Student: The target is gliding motility protein GldC: MKQSEIKFTVSLDEEKVPVKLEWEASDSGMEGTKVCNATLLTIWDPNENTTLRIDLWTKDMLVDDMKRFFYENFFTLADTYQRATNDVELSSEIKKFATEFGKKAGILESTKL

The starting antibody Fv, numbered sequentially along each chain, is: VH: QVQLQESGPGLVAPSQSLSITCTVSGFFLIFFGVNWVRQPPGKGLEWLGMIDGNGDTGYNSALKSRLSISKDNSKSQVFLKMNSLHTDDTARYYCARSYLSSLDYWGQGTTLTVSS VL: DIVLTQSPASLSASVGETVTITCRASGNVYDGVAWYQQKQGKSPQLLVYYADTLADGVPSRFSGSGSGTQYSLKINSLQPDDFGSYYCQHNDYPLSTFGGGTKLEIK

Modelled complex:
Amino acid sequence: MKQSEIKFTVSLDEEKVPVKLEWEASDSGMEGTKVCNATLLTIWDPNENTTLRIDLWTKDMLVDDMKRFFYENFFTLADTYQRATNDVELSSEIKKFATEFGKKAGILESTKL
Amino acid sequence: QVQLQESGPGLVAPSQSLSITCTVSGFFLIFFGVNWVRQPPGKGLEWLGMIDGNGDTGYNSALKSRLSISKDNSKSQVFLKMNSLHTDDTARYYCARSYLSSLDYWGQGTTLTVSS
Amino acid sequence: DIVLTQSPASLSASVGETVTITCRASGNVYDGVAWYQQKQGKSPQLLVYYADTLADGVPSRFSGSGSGTQYSLKINSLQPDDFGSYYCQHNDYPLSTFGGGTKLEIK
């Protein structure tokens, strides 16, 4: 059995607000830790049959970057959902919403004919 | 700066095996899928397969029995192996990064000639 | 498997004209269509993804549209640098396929 580790370290200011978020992953090609501004961790708990979530972002996470972060997450969630379930139709509906979200949030341009 | 670079043997005999390496920089393979696409001389693009960040693969159904894609995350390398080569496998072979249901960065490709 | 049929296979046009290239899918692809430009001797470059969204840095004279089985790429006010080959692609994660291509030549 091979094991991999993913580690997050949160630095807090005097008011307990995240000011730095660092992460490290074994077998990733990266050396040492990297800084990031946001992460959304979701965990399926098989004992309670429910989703647990830890949302972390720092003071440096710009609003426009948060919008982009959610936009990209919708695409990757759709891909994971499709891979896990083979439900192409609902996956495509998530991606349609993602492009609409990006346009309304002001991070995309539409080129409809 | 995102870059992908293909390297391979250039010339291979029929019935032999091909091994091509895609070396990437500017991103980590644990977060992005990488695709293989080929283009025979004077012809269009043909998708071969992909490996995602988790190491799961998908293959062109017409070629699936002859293809294998693997990777080494620590070396930033993706590998294409193709067995039982035909002269029809002569093409330029590209690797390209998956991003938002598209292929946003491409290598410059490496040419494979299958000839006896 | 989804098959993508591009038309026309080749096209000649003058600078300043508007051209449209079509991509027909053998079944519903749910807007999962991207468009690529390939200039002679170069790698493909992404123009449009998810039917109608421009990739970063692509001029707004390129536009995509469509739904269901029928998709189009439109190039307004054709420039000399626009000639080359154009491909549509369907991405059905983890699988993908390309259309046969359209060669755009300047008159």
């Amino acid at each position: 059995m091979k094991q991999s580790e993913i580690k997050f370290t949160v630095s807090l200011d005097e008011e307990k607000v995240p000011v730095k978020l660092e992460w490290e992953a074994s077998d990733s090609g990266m050396e040492g830790t990297k800084v990031c501004n946001a992460t959304l961790l979701t965990i399926w708990d098989p004992n309670e049959n429910t989703t647990l979530r830890i949302d972390l972002w720092t003071k440096d996470m710009l609003v426009d970057d948060m919008k982009r972060f959610f936009y990209e997450n919708f695409f990757t969630l759709a891909d994971t959902y499709q891979r896990a379930t083979n439900d192409v139709e609902l996956s495509s509906e998530i991606k349609k919403f993602a492009t609409e979200f990006g346009k309304k949030a002001g991070i995309l341009e539409s080129t409809k004919l | 700066q995102v870059q992908l670079q293909e390297s391979g043997p250039g010339l291979v005999a029929p019935s032999q095996s091909l091994s091509i390496t895609c070396t990437v920089s500017g991103f980590f393979l644990i977060f992005f899928g990488v695709n293989w696409v080929r283009q025979p001389p004077g012809k269009g693009l043909e998708w071969l397969g992909m490996i995602d960040g988790n190491g799961d693969t998908g293959y062109n159904s017409a070629l699936k029995s002859r293809l294998s894609i693997s990777k080494d995350n620590s070396k930033s390398q993706v590998f294409l192996k193709m067995n039982s080569l035909h002269t029809d496998d002569t093409a330029r072979y590209y690797c390209a990064r998956s991003y938002l249901s598209s292929l946003d960065y491409w290598g410059q490709g490496t040419t494979l000639t299958v000839s006896s | 498997d989804i098959v993508l049929t591009q038309s026309p296979a080749s096209l000649s046009a003058s600078v300043g004209e508007t051209v449209t290239i079509t991509c027909r899918a053998s079944g519903n692809v749910y807007d999962g269509v991207a468009w690529y430009q390939q200039k002679q001797g170069k790698s493909p470059q992404l123009l449009v993804y998810y039917a109608d969204t421009l990739a970063d840095g692509v001029p707004s004279r390129f536009s995509g549209s469509g739904s269901g089985t029928q998709y189009s790429l439109k190039i307004n006010s054709l420039q000399p640098d626009d000639f080359g080959s154009y491909y549509c692609q369907h991405n059905d994660y983890p699988l993908s396929t390309f259309g046969g291509g359209t060669k755009l030549e300047i008159k």

Tutor: All structures and binding effects here are computed estimates, with no experimental test behind them.

Student: What happens with LC Y50D plus LC D92N? Y50 lies against target F75, K95, K96 and T99 and hydrogen-bonds to the S92 backbone; D92 hydrogen-bonds to target Q82.

Tutor: This variant is predicted to impair binding, so it is dropped. LC N92 keeps its bond, while LC D50 makes only a hydrogen bond to target T99. Losing the ring's broad contact is the likelier cause.

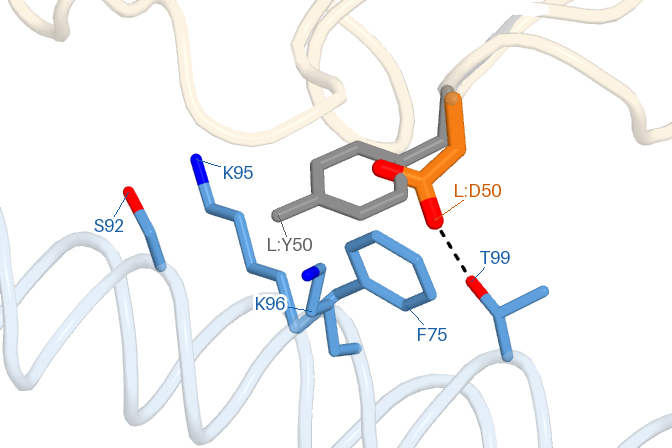
LC Y50D near target F75, S92, K95, K96 and T99, with the old side chain gray, the new orange and target residues blue. Throughout, dashed lines are the polar contacts of just the one model drawn; only those that persist from model to model count as bonds in the text.

Student: And LC D92I alone, at that CDR-L3 contact with target Q82?

Tutor: It is predicted to improve binding and enters the parent sequence. Isoleucine trades the hydrogen bond for packing against target V88, a nonpolar neighbor that probably suits an uncharged residue.

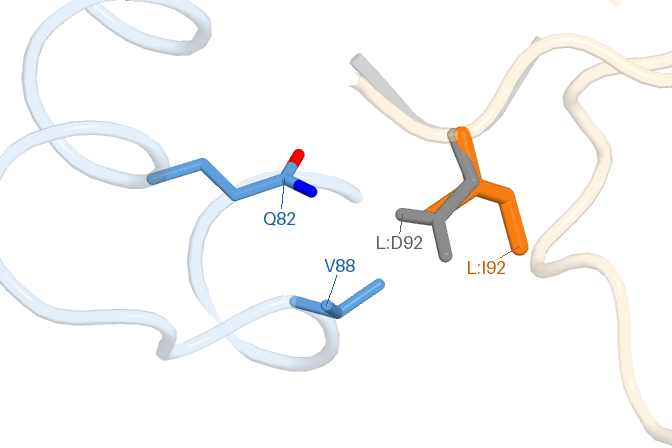
LC D92I with target Q82 and V88.

Student: In CDR-H3, HC Y99 hydrogen-bonds to target R68 and E72. What about Y99H?

Tutor: Predicted binding holds steady, and the parent sequence stays. Histidine only grazes target E72, so those bonds seem dispensable.

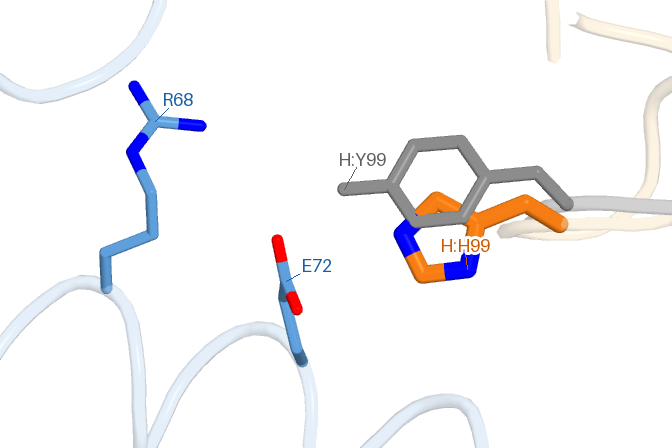
HC Y99H with target R68 and E72.

Student: LC L54, in CDR-L2, rests against target T111. How does L54N fare?

Tutor: No real change is predicted, so leucine stays. Asparagine, similar in size, makes the same contact.

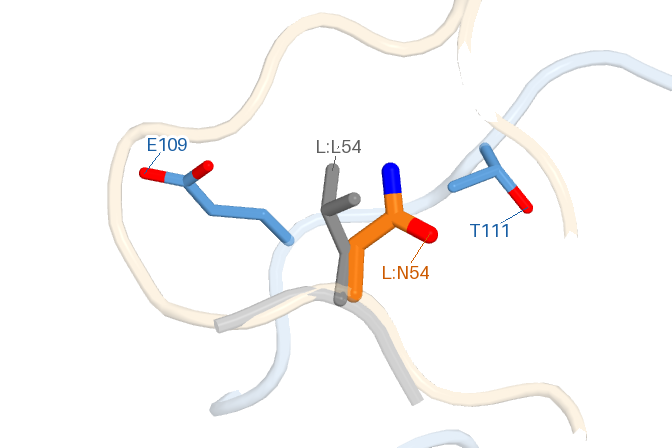
LC L54N with target E109 and T111.

Student: What of HC L100D with LC Y50H? L100 touches target Y71 and F75, and Y50 contacts target S92, K95 and K96.

Tutor: The pair is predicted to impair binding severely and is discarded. HC D100 gains a salt bridge to target K95 but leaves Y71 and sits near the like-charged D79. LC H50 touches only target F75. Charge in an aromatic patch and the lost tyrosine contacts may both contribute.

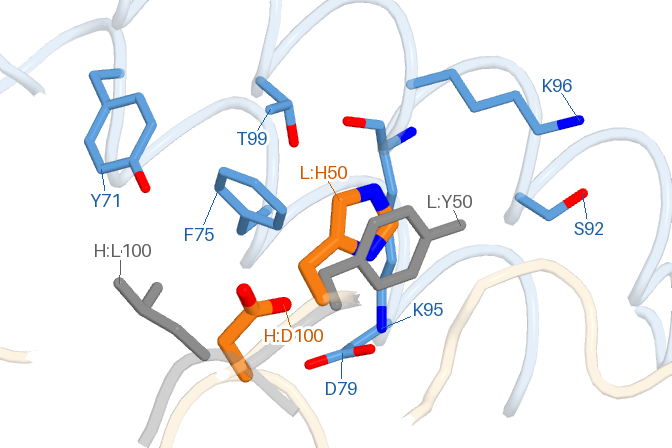
LC Y50H and HC L100D with target Y71, F75, D79 and K95.

Student: How about HC N54T with LC D52Y? N54 brushes target R83, and D52 forms a salt bridge with target K103.

Tutor: Binding is predicted to stay about level, and neither is kept. Neither new residue holds a steady contact, suggesting that the K103 bridge matters little.

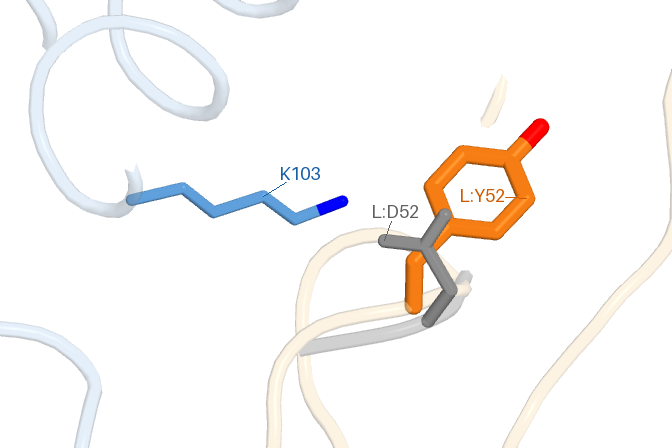
LC D52Y with target K103.

Student: LC T53 touches target L108, and LC L54 touches target T111. What do T53I and L54F do together?

Tutor: They are predicted to improve binding, and both join the parent sequence. LC I53 reaches target T99 as well as L108. LC F54 lies along target E109, S110 and T111, with a backbone hydrogen bond to E109, while LC D52 gains bonds to target T111 and K112. Larger nonpolar side chains may settle this tail against CDR-L2, though their shares cannot be separated.

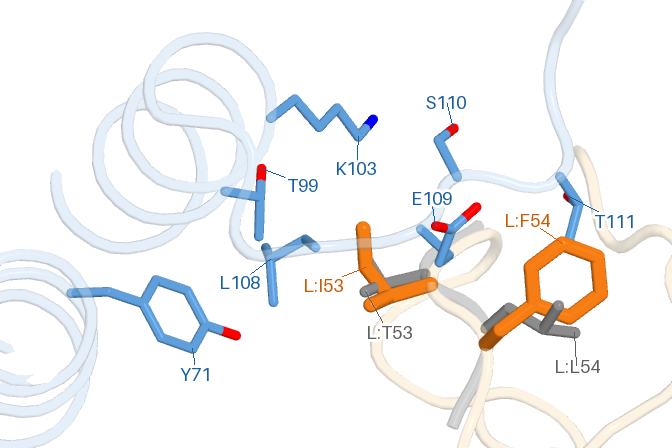
LC T53I and L54F with target T99, L108, E109, S110 and T111.

Student: And HC Y99I with LC Y50E? Y99 bonds to target R68 and E72; Y50 contacts target F75, S92, K95 and T99.

Tutor: The models predict that this impairs binding, so both tyrosines stay. HC I99 has no stable contact, LC E50 retains only target F75, and LC Y49 loses its bond to target Y71. Since HC 99 tolerated histidine, I suspect LC 50 more.

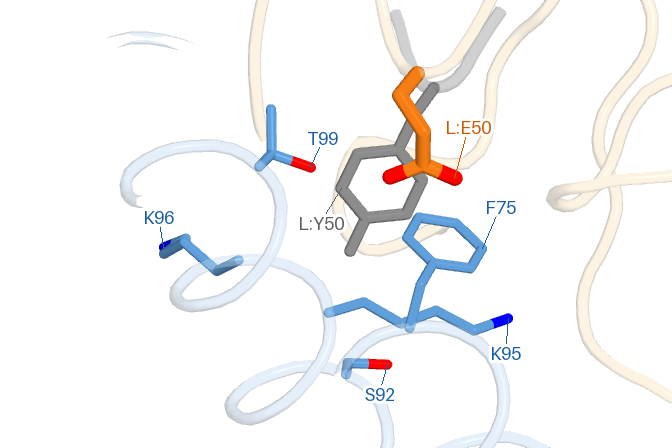
LC Y50E with target F75, S92, K95, K96 and T99.

Student: LC Y30, in CDR-L1, covers target V88, E89 and S92, and framework LC Y49 hydrogen-bonds to target Y71. What about Y30F with Y49H?

Tutor: The prediction is essentially unchanged, as is the parent sequence. LC F30 keeps only target S92, and LC H49 hardly reaches Y71. New contacts elsewhere, including LC I53 with target K103, may compensate.

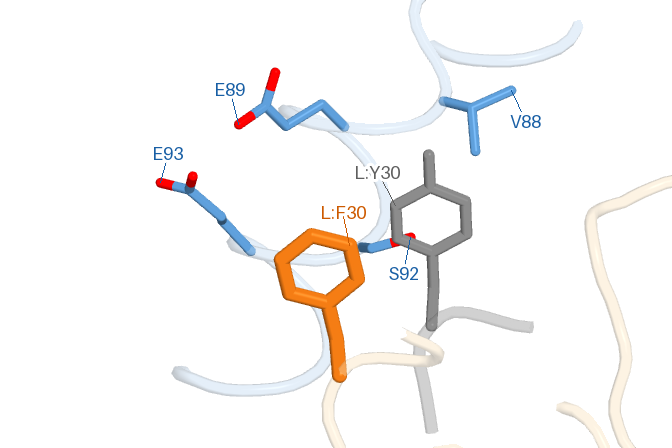
LC Y30F with target V88, E89, S92 and E93.

Student: What if those same tyrosines change through LC Y30N and Y49L?

Tutor: Predicted binding is again similar, and neither edit is adopted. LC N30 touches target S92, and LC L49 has no lasting contact. Apparently neither position requires a ring.

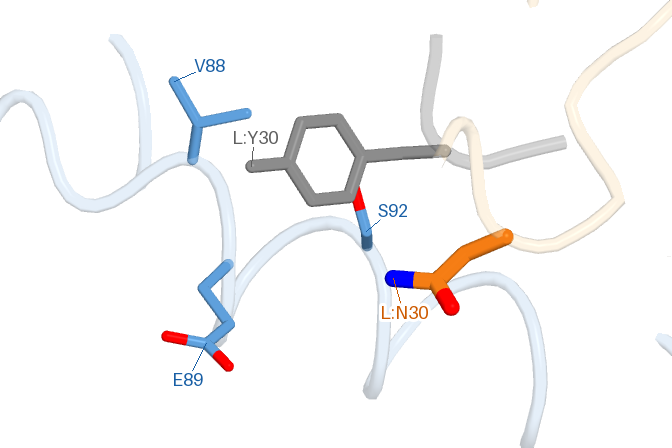
LC Y30N with target V88, E89 and S92.

Student: HC F31, in CDR-H1, sits against target W23. How does F31M do alongside LC Y49L, at the target Y71 contact?

Tutor: It makes little predicted difference and is set aside. LC L49 loses the bond and HC M31 only skims target W23, but HC I30 now meets that tryptophan, perhaps filling in.

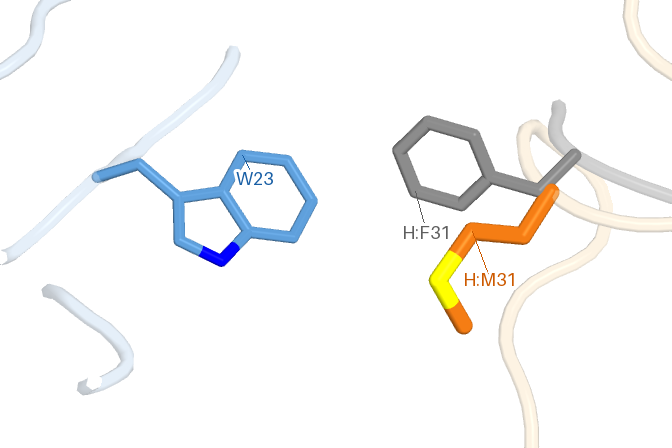
HC F31M with target W23.

Student: And HC F31Y with HC D56R? F31 contacts target W23, while D56, in CDR-H2, lightly touches target R83.

Tutor: This combination is predicted to impair binding and is not kept. HC R56 puts a positive charge against target R83, making repulsion plausible. HC Y31 only brushes target W23 and M30, so it may contribute too.

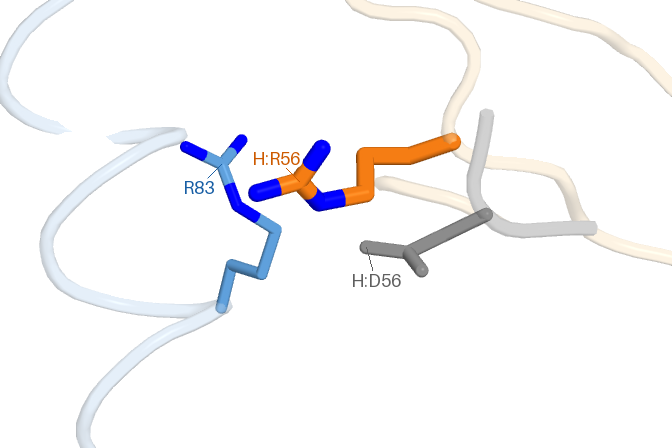
HC D56R with target R83.

Student: LC I92 leans on target V88. What does I92N do?

Tutor: It is predicted to leave binding much the same, so isoleucine remains. Asparagine restores the hydrogen bond to target Q82. With both residues serving, the earlier gain may come mainly from removing aspartate's charge.

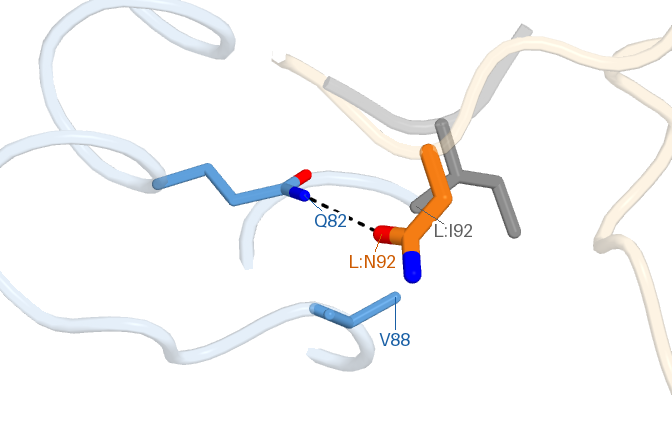
LC I92N with target Q82 and V88.

Student: What about LC Y49L with Y50L? Y49 bonds to target Y71, and Y50 contacts target F75, S92, K95 and T99.

Tutor: The double edit is predicted to impair binding, and the parent sequence stands. LC L49 makes no steady contact, and LC L50 keeps only target F75. Y49L was tolerated in other pairs, which points to LC 50, where being nonpolar seems insufficient.

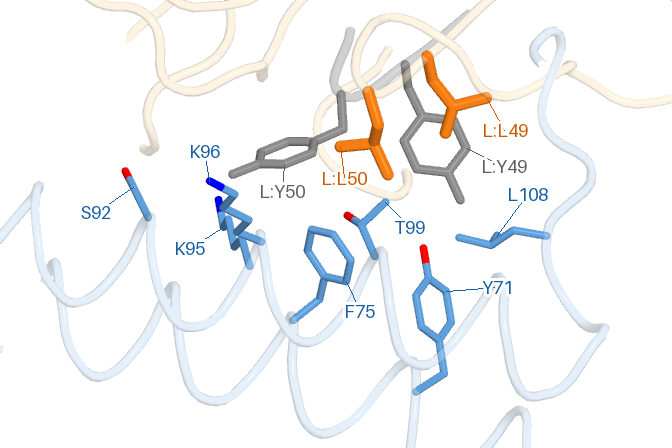
LC Y49L and Y50L with target Y71, F75, S92, K95 and T99.

Student: How about HC G33A with LC Y93W? G33 has no regular target contact; Y93, in CDR-L3, touches target Q82 and R83, with a backbone hydrogen bond to Q82.

Tutor: Together they are predicted to improve binding, and both are kept. LC W93 retains that bond and the R83 contact, HC A33 stays off the target, and LC D31 gains a salt bridge to target K96. The contacts do not clearly explain the gain or assign it to either edit.

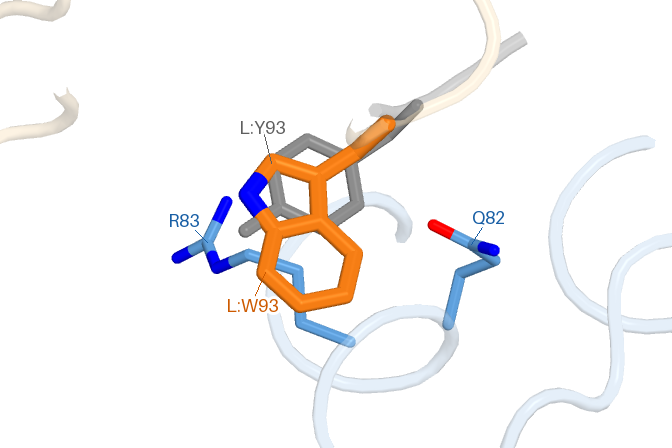
LC Y93W with target Q82 and R83.

Student: Which design comes out best?

Tutor: The one carrying HC G33A and LC T53I, L54F, D92I and Y93W. It is predicted to improve binding greatly over the start, with a confidently modeled interface: VH: QVQLQESGPGLVAPSQSLSITCTVSGFFLIFFAVNWVRQPPGKGLEWLGMIDGNGDTGYNSALKSRLSISKDNSKSQVFLKMNSLHTDDTARYYCARSYLSSLDYWGQGTTLTVSS VL: DIVLTQSPASLSASVGETVTITCRASGNVYDGVAWYQQKQGKSPQLLVYYADIFADGVPSRFSGSGSGTQYSLKINSLQPDDFGSYYCQHNIWPLSTFGGGTKLEIK

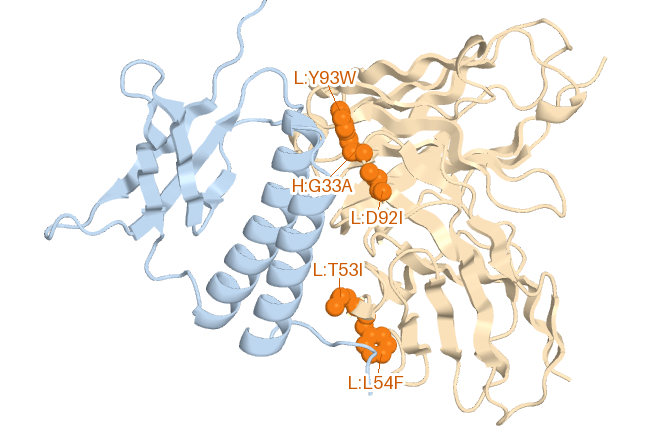
The final complex, with the target pale blue, the binder pale orange and changed side chains as orange spheres.

Student: So what does GldC want from a binder?

Tutor: The predictions favor tyrosine at LC 50, spanning target F75, S92, K95 and T99, and leucine at HC 100 against target Y71 and F75, although both were only replaced in paired edits. They favor bulky nonpolar residues at LC 53 and 54 along the target's tail, an uncharged residue at LC 92, and tryptophan at LC 93 together with alanine at HC 33. LC 30, LC 49 and HC 99 appear more forgiving. They argue against giving up the LC 50 tyrosine, placing an acid at HC 100 near target D79, or putting a positive charge at HC 56 beside target R83.